Designing a minibinder against a LysM domain-containing protein

The target is a LysM domain-containing protein from the bacterial phylum Planctomycetota. Its binding site is a mostly helical surface with a short adjoining loop, and the binder is a 70-residue miniprotein. All structures and binding effects described here are inferred by computation, not observed in experiments.

Target sequence: MNLLNLICSLSVLLAPASAPAPAAHEAIAHVAPVSVQDAAVPGRDWILKSGDNICGLKEASQISSPAVVDWQALLDATPEMKKLRDQKIDANSPEGIQLTNDATNRVTQACETIRAQQGHCSIWKTIRHKDGRAVSDVTDLVKAQL

Starting binder: QSVEEVFKSVVQYLRRKYKSYSFLDEDFNFKGDSKKWAEVFLKLLEQRAKKDPDPEIQKYIRKLKKILSQ

The two are predicted to dock like this:
Amino acid sequence: MNLLNLICSLSVLLAPASAPAPAAHEAIAHVAPVSVQDAAVPGRDWILKSGDNICGLKEASQISSPAVVDWQALLDATPEMKKLRDQKIDANSPEGIQLTNDATNRVTQACETIRAQQGHCSIWKTIRHKDGRAVSDVTDLVKAQL
Amino acid sequence: QSVEEVFKSVVQYLRRKYKSYSFLDEDFNFKGDSKKWAEVFLKLLEQRAKKDPDPEIQKYIRKLKKILSQ
Repeated sequence: MNLLNLICSLSVLLAPASAPAPAAHEAIAHVAPVSVQDAAVPGRDWILKSGDNICGLKEASQISSPAVVDWQALLDATPEMKKLRDQKIDANSPEGIQLTNDATNRVTQACETIRAQQGHCSIWKTIRHKDGRAVSDVTDLVKAQL
Repeated sequence: QSVEEVFKSVVQYLRRKYKSYSFLDEDFNFKGDSKKWAEVFLKLLEQRAKKDPDPEIQKYIRKLKKILSQ
């Protein structure tokens, strides 16, 4: 399944100018290899901490299409955290704790909405692939839902 | 066990058990109305109880409700 999607991207790996359909075999040294992104192998390919899971599947063996967000940026963008700042509410007061908790719940719920809409298995504060491939960042999408 | 000791133990429990509560300060002074503190901690715990069946949550819920009933 992911290979079909990657096959659709194969032809956009730009080999500029003079590149024919596959270069001559011995002259191939200057033909860039075709980049086909392999489907992530669940569990074995991810560097994660379970506490960084925001929503969705959290078992490392089940992770296939994760996304990341900038948690602090999302939290700071909530109306609850804005109220805390604008009204100079003590973060360590009962009201400050309630606002921070409400903000946390709002971000988590917005993440779940975007996770389902975008088809991600889970959303994380931090997760990396062992081979260094990019992980989809959905911060701006989630922020629009706050 | 004093009211303040109950609040401190709730904070310690939430921080130990759930990373989302790392924003809670372990060194709270718990200034002001004890019932407002009990109300906010009860809300946090009741909300968590909907997601997590940990029976230790119910222990703290009972303690906070006792404080509110006084």

The site comprises target Asn92 and Ser93 in the loop, and Gly51, Pro94, Ile97, Gln98, Thr100, Asn101, Asp102, Thr104 and Asn105 in helices. The starting binder meets it with loop residues Lys19, Phe23, Leu24 and Phe28, and with Lys36, Trp37, Val40, Leu44 and Gln47 from its second helix. Every swap is made in the binder, and each mutant is built from and compared with the best design so far.

With Phe23Leu, Leu24Ala and Phe28Ile, the binder is predicted to hold the target more loosely. All three original side chains rest on target Ile97. Afterward, Leu23 only grazes it and leaves target Thr100, Ala24 and Ile28 lose it, and the binder shifts. Poorer hydrophobic coverage is a likely cause, and the starting design stays.

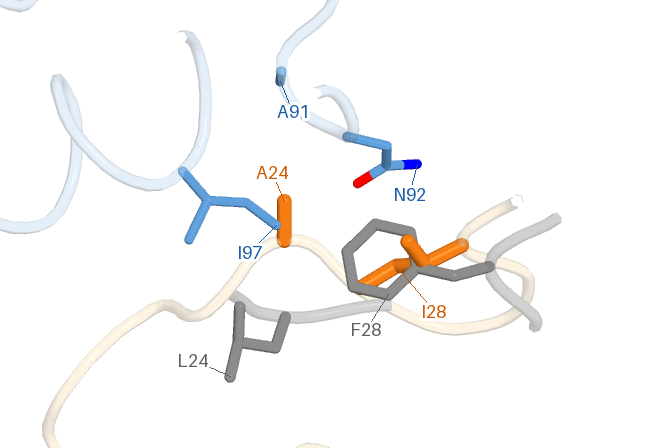
Phe28Ile and Leu24Ala near target Ala91, Asn92 and Ile97, with old side chains gray, new ones orange and target residues blue. Dashes in these pictures mark polar contacts in a single prediction; the text goes by what most predictions agree on, which may be fewer bonds.

Next to the starting design, the Gln47Glu mutant is predicted to bind better. Like glutamine, glutamate hydrogen-bonds to target Asn101 and Asn105. Its carboxylate may be a stronger acceptor for their amides, enough to offset the like charge of nearby target Asp102. This becomes the best design so far.

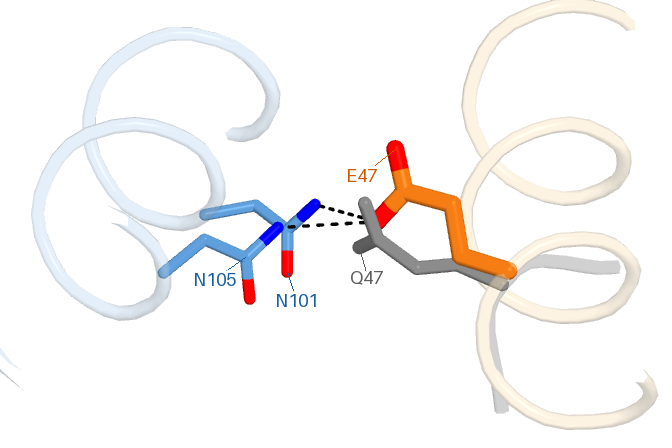
Gln47Glu with target Asn101 and Asn105.

Tyr21Trp is expected to leave the binder far less able to bind. The tyrosine only brushes target Asn101, yet the mutant has no reliable placement on the target. So light a contact does not explain the loss, though the larger ring might disturb the binder's loop. Tyr21 stays.

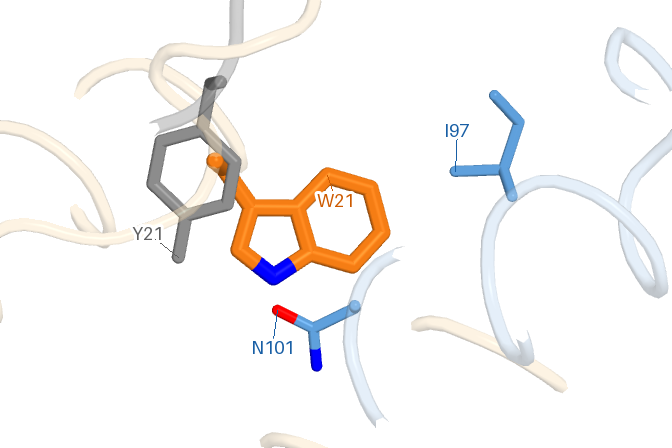
Tyr21Trp near target Ile97 and Asn101.

Once Val40Asn is introduced, modelled binding is much weaker. Valine nestles against target Pro94, Ile97 and Gln98, whereas the mutant finds no dependable binding position. Burying a polar amide against this largely nonpolar patch is probably costly, and valine is retained.

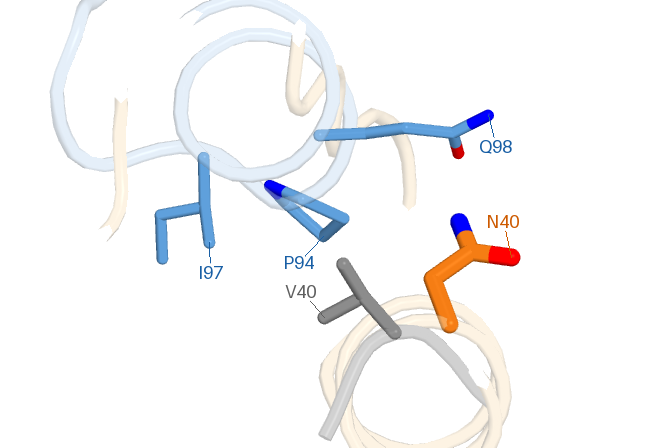
Val40Asn laid onto the earlier design's pose, with target Pro94, Ile97 and Gln98.

Against the best design so far, the Leu44Lys mutant is predicted to bind far worse. Leucine lies against target Asn101, and with lysine no convincing complex forms. The position may be too sheltered from water to accept a charge, so leucine stays.

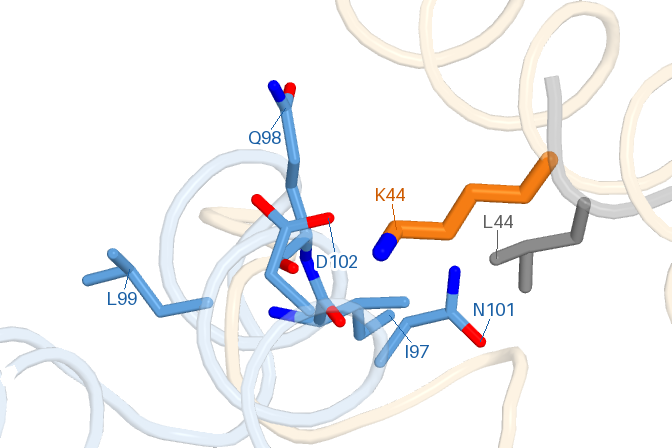
Leu44Lys laid onto the earlier design's pose, near target Ile97, Gln98, Asn101 and Asp102.

Together, Leu24Asp, Phe28Tyr and Lys36Val are expected to impair binding severely. Leu24 and Phe28 cover target Ile97, and Lys36 touches target Pro94, but the mutant cannot be placed with confidence. A carboxylate beside isoleucine is a plausible problem, although the three effects cannot be separated. None is kept.

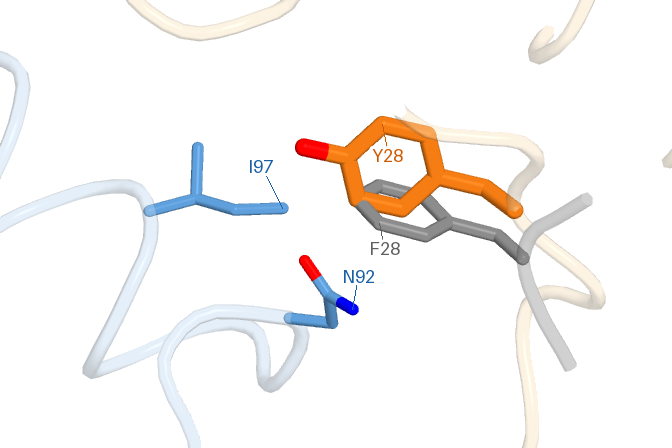
Phe28Tyr near target Asn92 and Ile97.

With Lys19Pro, the binder is predicted to grip the target more tightly. Both residues sit against target Gly51, so the contacts do not explain the gain. Proline restricts the backbone and may hold the binder's loop in a suitable shape. Pro19 joins Glu47 in the best design so far.

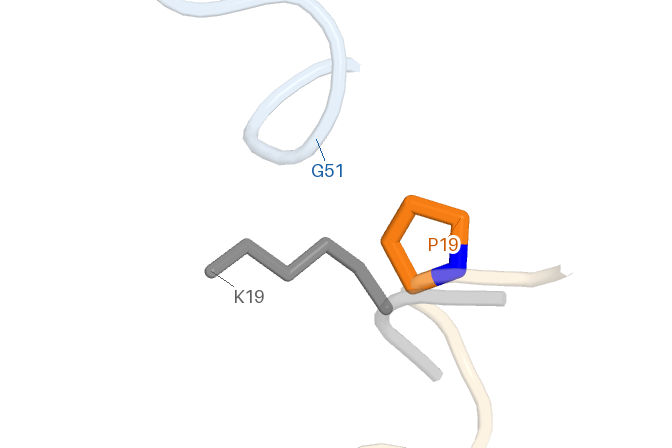
Lys19Pro beside target Gly51.

The mutant combining Asp25Asn, Phe28Leu and Ser69Lys binds better in the prediction. Leu28 preserves the phenylalanine's contacts with target Asn92 and Ile97, while Asn25 gives up the aspartate's hydrogen bond to Asn92. Position 69, in the third helix, has no lasting target contact either way. Nothing here accounts for the gain or singles out one swap, and all three are carried forward.

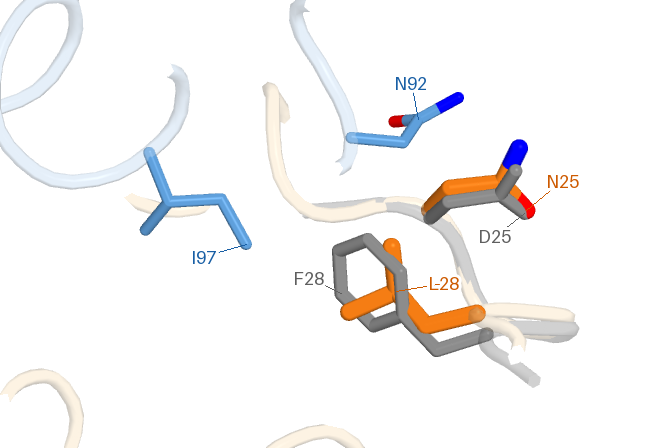
Phe28Leu and Asp25Asn with target Asn92 and Ile97.

Phe23Met, Leu24Met and Leu28Tyr are expected to leave the binder much less able to bind. Phe23 spans target Ile97, Thr100 and Asn101, but Met23 makes no stable contact, and Met24 scarcely reaches Ile97. Tyr28 keeps the leucine's partners, and binder Tyr21 gains a hydrogen bond to Asn101. The lost packing probably outweighs that bond, and the mutant is dropped.

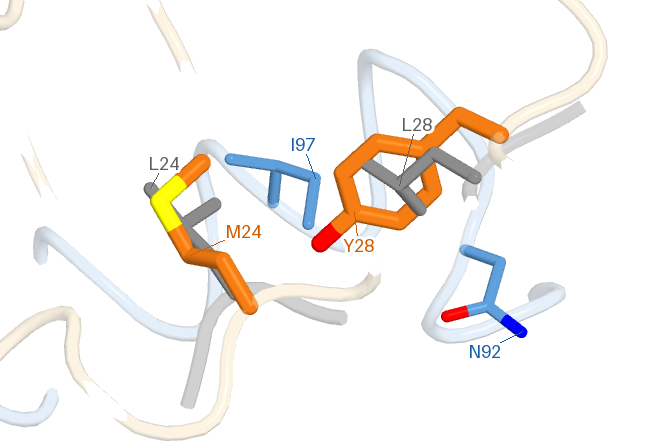
Leu28Tyr and Leu24Met near target Asn92 and Ile97.

After Leu28Asn, Lys43Arg and Glu47Asp, the binder is predicted to bind about as before. Asn28 trades packing for a hydrogen bond to the backbone of target Asn92. Arg43 loses the lysine's salt bridge to target Asp102, while Asp47 still bonds to target Asn101 and Asn105. Binder Tyr21 and Arg48 add hydrogen bonds to those asparagines, and Leu44 reaches target Ile97. Gains and losses may cancel, and the best design so far stands.

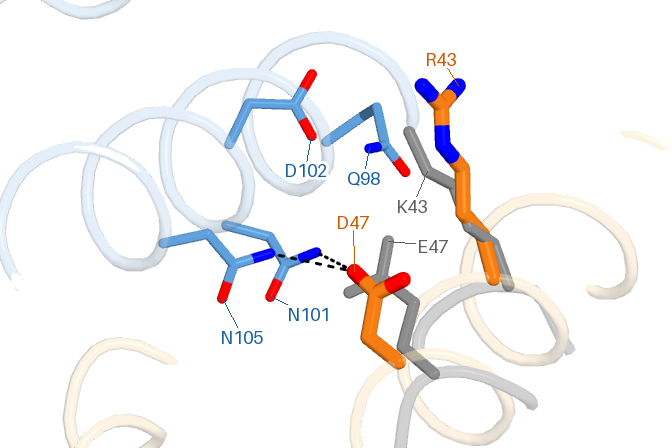
Glu47Asp and Lys43Arg with target Gln98, Asn101, Asp102 and Asn105.

Compared with that design, the Glu47His mutant is predicted to bind far worse. Glutamate bonds to target Asn101 and Asn105, whereas histidine yields no trustworthy complex. Its rigid ring may be unable to meet both amides as an amide or carboxylate can. Glu47 remains.

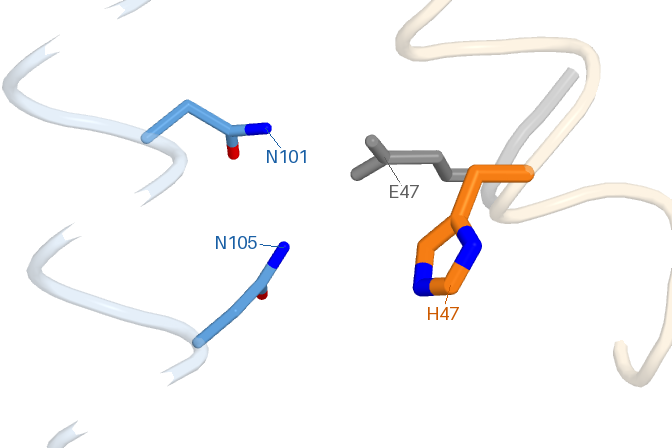
Glu47His laid onto the earlier design's pose, with target Asn101 and Asn105.

Leu44Phe is expected to leave the binder about as able to bind. The ring extends the leucine's contact with target Asn101 to Ile97 and Gln98, and binder Trp37 reaches target Asn92. However, binder Val40 loses Ile97 and Gln98, and Leu28 loses Ile97. The packing seems merely redistributed, so the swap is not adopted.

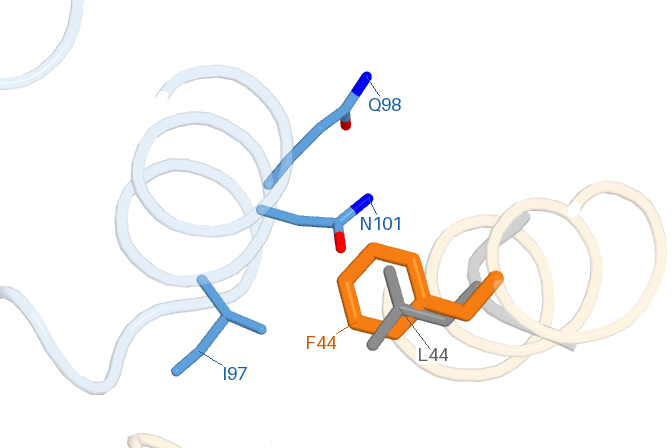
Leu44Phe with target Ile97, Gln98 and Asn101.

With Lys43Ile in place, modelled binding is essentially unchanged. Lysine lies along target Gln98 and pairs with Asp102, while isoleucine only skims Gln98. The salt bridge evidently adds little, perhaps because water competes for both charges. Lys43 is left in place.

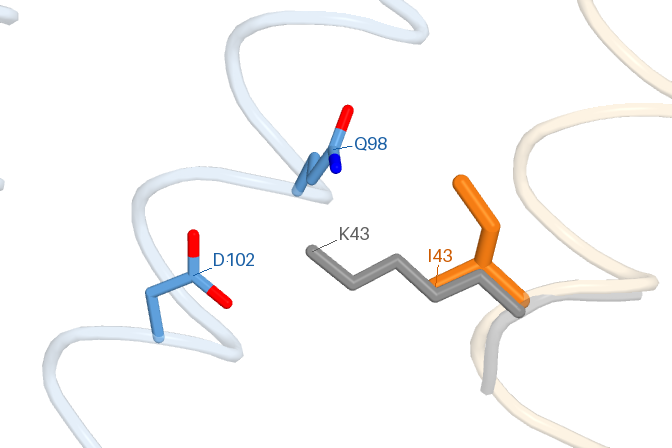
Lys43Ile near target Gln98 and Asp102.

The Lys36Glu mutant is predicted to bind about equally well. Both side chains lean on target Pro94, suggesting that their carbon stems matter more than their opposite charges. The swap is not kept.

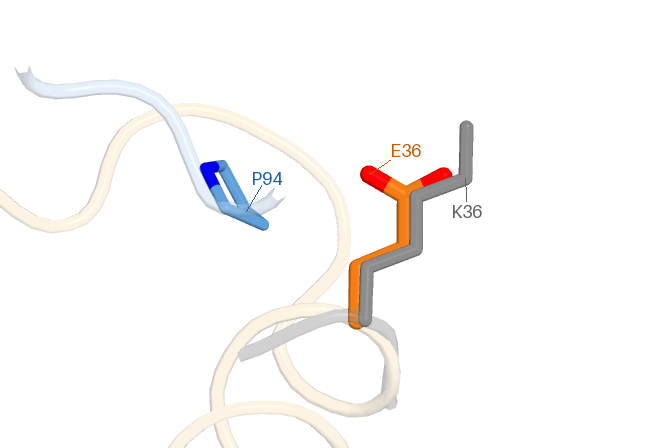
Lys36Glu beside target Pro94.

Leu24Ser, Val40Leu and Lys43Glu are expected to reduce binding sharply. Ser24 loses target Ile97, and Glu43 forfeits the salt bridge to target Asp102. Leu40 keeps the valine's partners, but the binder shifts, with Pro19 leaving target Gly51 and Phe23 leaving target Thr100 and Asn101. A weakened loop, extra bulk or charge repulsion could each contribute, and the mutant is set aside.

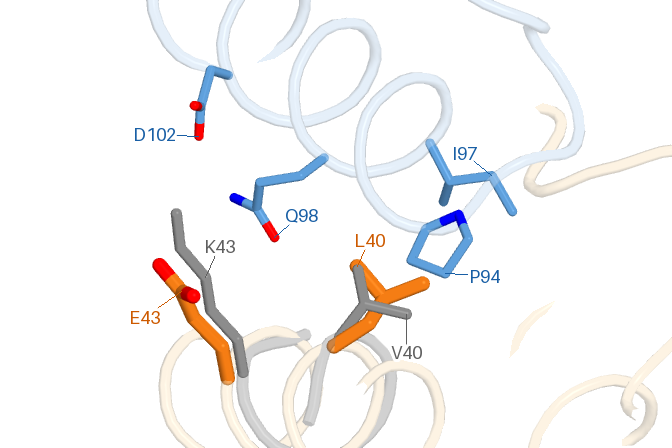
Val40Leu and Lys43Glu with target Pro94, Ile97, Gln98 and Asp102.

Given Tyr21Phe, Leu24Tyr and Lys36Arg, the binder is predicted to hold on much more loosely. Phe21 now presses on target Thr100, Asn101 and Thr104, Arg36 still meets target Pro94, and binder Asn25 and Trp37 engage target Asn92. But Tyr24 leaves target Ile97 for Met81, Ala91 and Thr100, and binder Phe23 loses Thr100 and Asn101. The new contacts appear to be poor substitutes, and none of the swaps is retained.

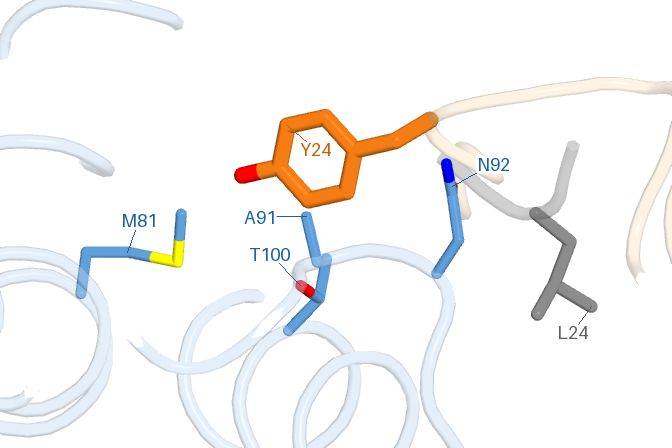
Leu24Tyr near target Met81, Ala91, Asn92 and Thr100, with the old binder laid onto the new pose.

Next to the best design so far, the mutant with Ser20Phe, Leu28Phe and Glu47Met is predicted to bind worse. Phe20 adds packing on target Thr104 and Asn105, and Phe28 keeps the leucine's partners. Met47 touches target Asn101 without the glutamate's hydrogen bonds, while binder Phe23 loses target Ile97 and the Lys43 salt bridge breaks. These losses may outweigh the added packing, and the mutant is discarded.

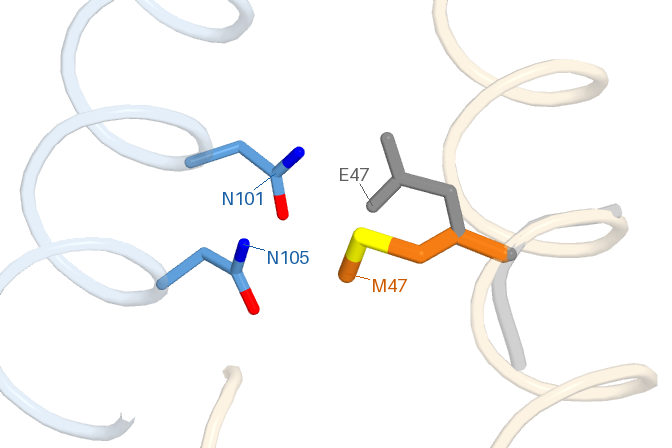
Glu47Met with target Asn101 and Asn105.

Lys43Arg alone is expected to leave binding much as it is. Arginine keeps the contact with target Gln98 but not the salt bridge to Asp102, which again appears dispensable. Lysine stays.

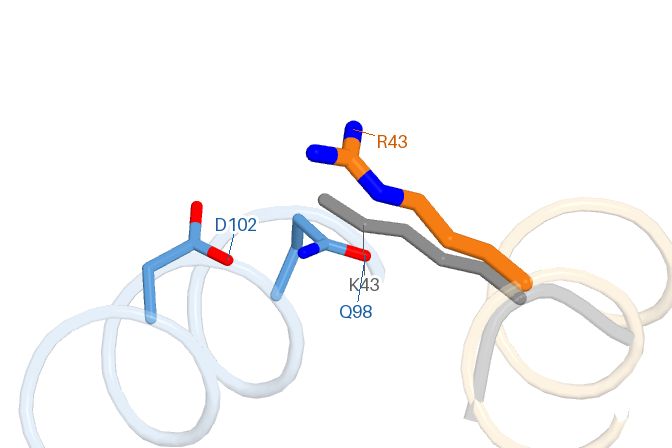
Lys43Arg near target Gln98 and Asp102.

The best design overall carries Lys19Pro, Asp25Asn, Phe28Leu, Gln47Glu and Ser69Lys. It is predicted to bind far better than the starting design, with a confidently modelled interface.

Final binder: QSVEEVFKSVVQYLRRKYPSYSFLNEDLNFKGDSKKWAEVFLKLLEERAKKDPDPEIQKYIRKLKKILKQ

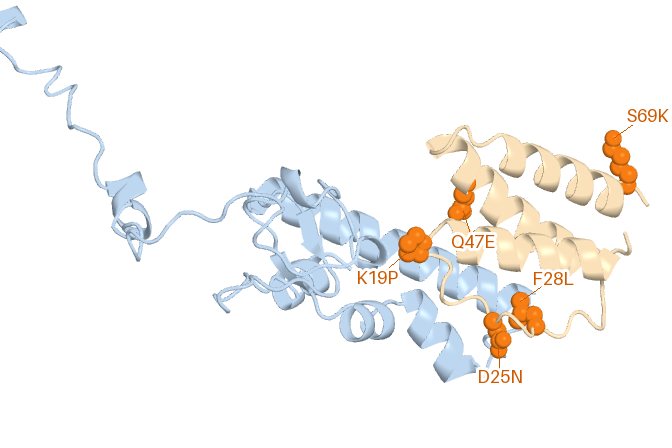
The final complex, with the target pale blue, the binder pale orange and side chains that differ from the start as orange spheres.

For this target, the predictions favor a hydrophobic cover around its Pro94 and Ile97, supplied by binder Phe23, Leu24, Leu28, Trp37 and Val40. Trp37 is never varied, and the evidence at 23, 24 and 28 comes only from combined swaps. Every mutant that replaces Phe23 or Leu24 fares worse, whereas 28 is more flexible. Position 44 suits a nonpolar residue, either leucine or phenylalanine.

The predictions also favor a hydrogen-bond acceptor at binder position 47, preferably glutamate, facing target Asn101 and Asn105, and proline at 19 against target Gly51. Binder position 36 accepts either charge, and 43 does not need its salt bridge. The swaps to avoid are tryptophan at 21, asparagine at 40, lysine at 44 and histidine at 47, along with those that gain peripheral contacts while pulling the binder's loop off target Ile97.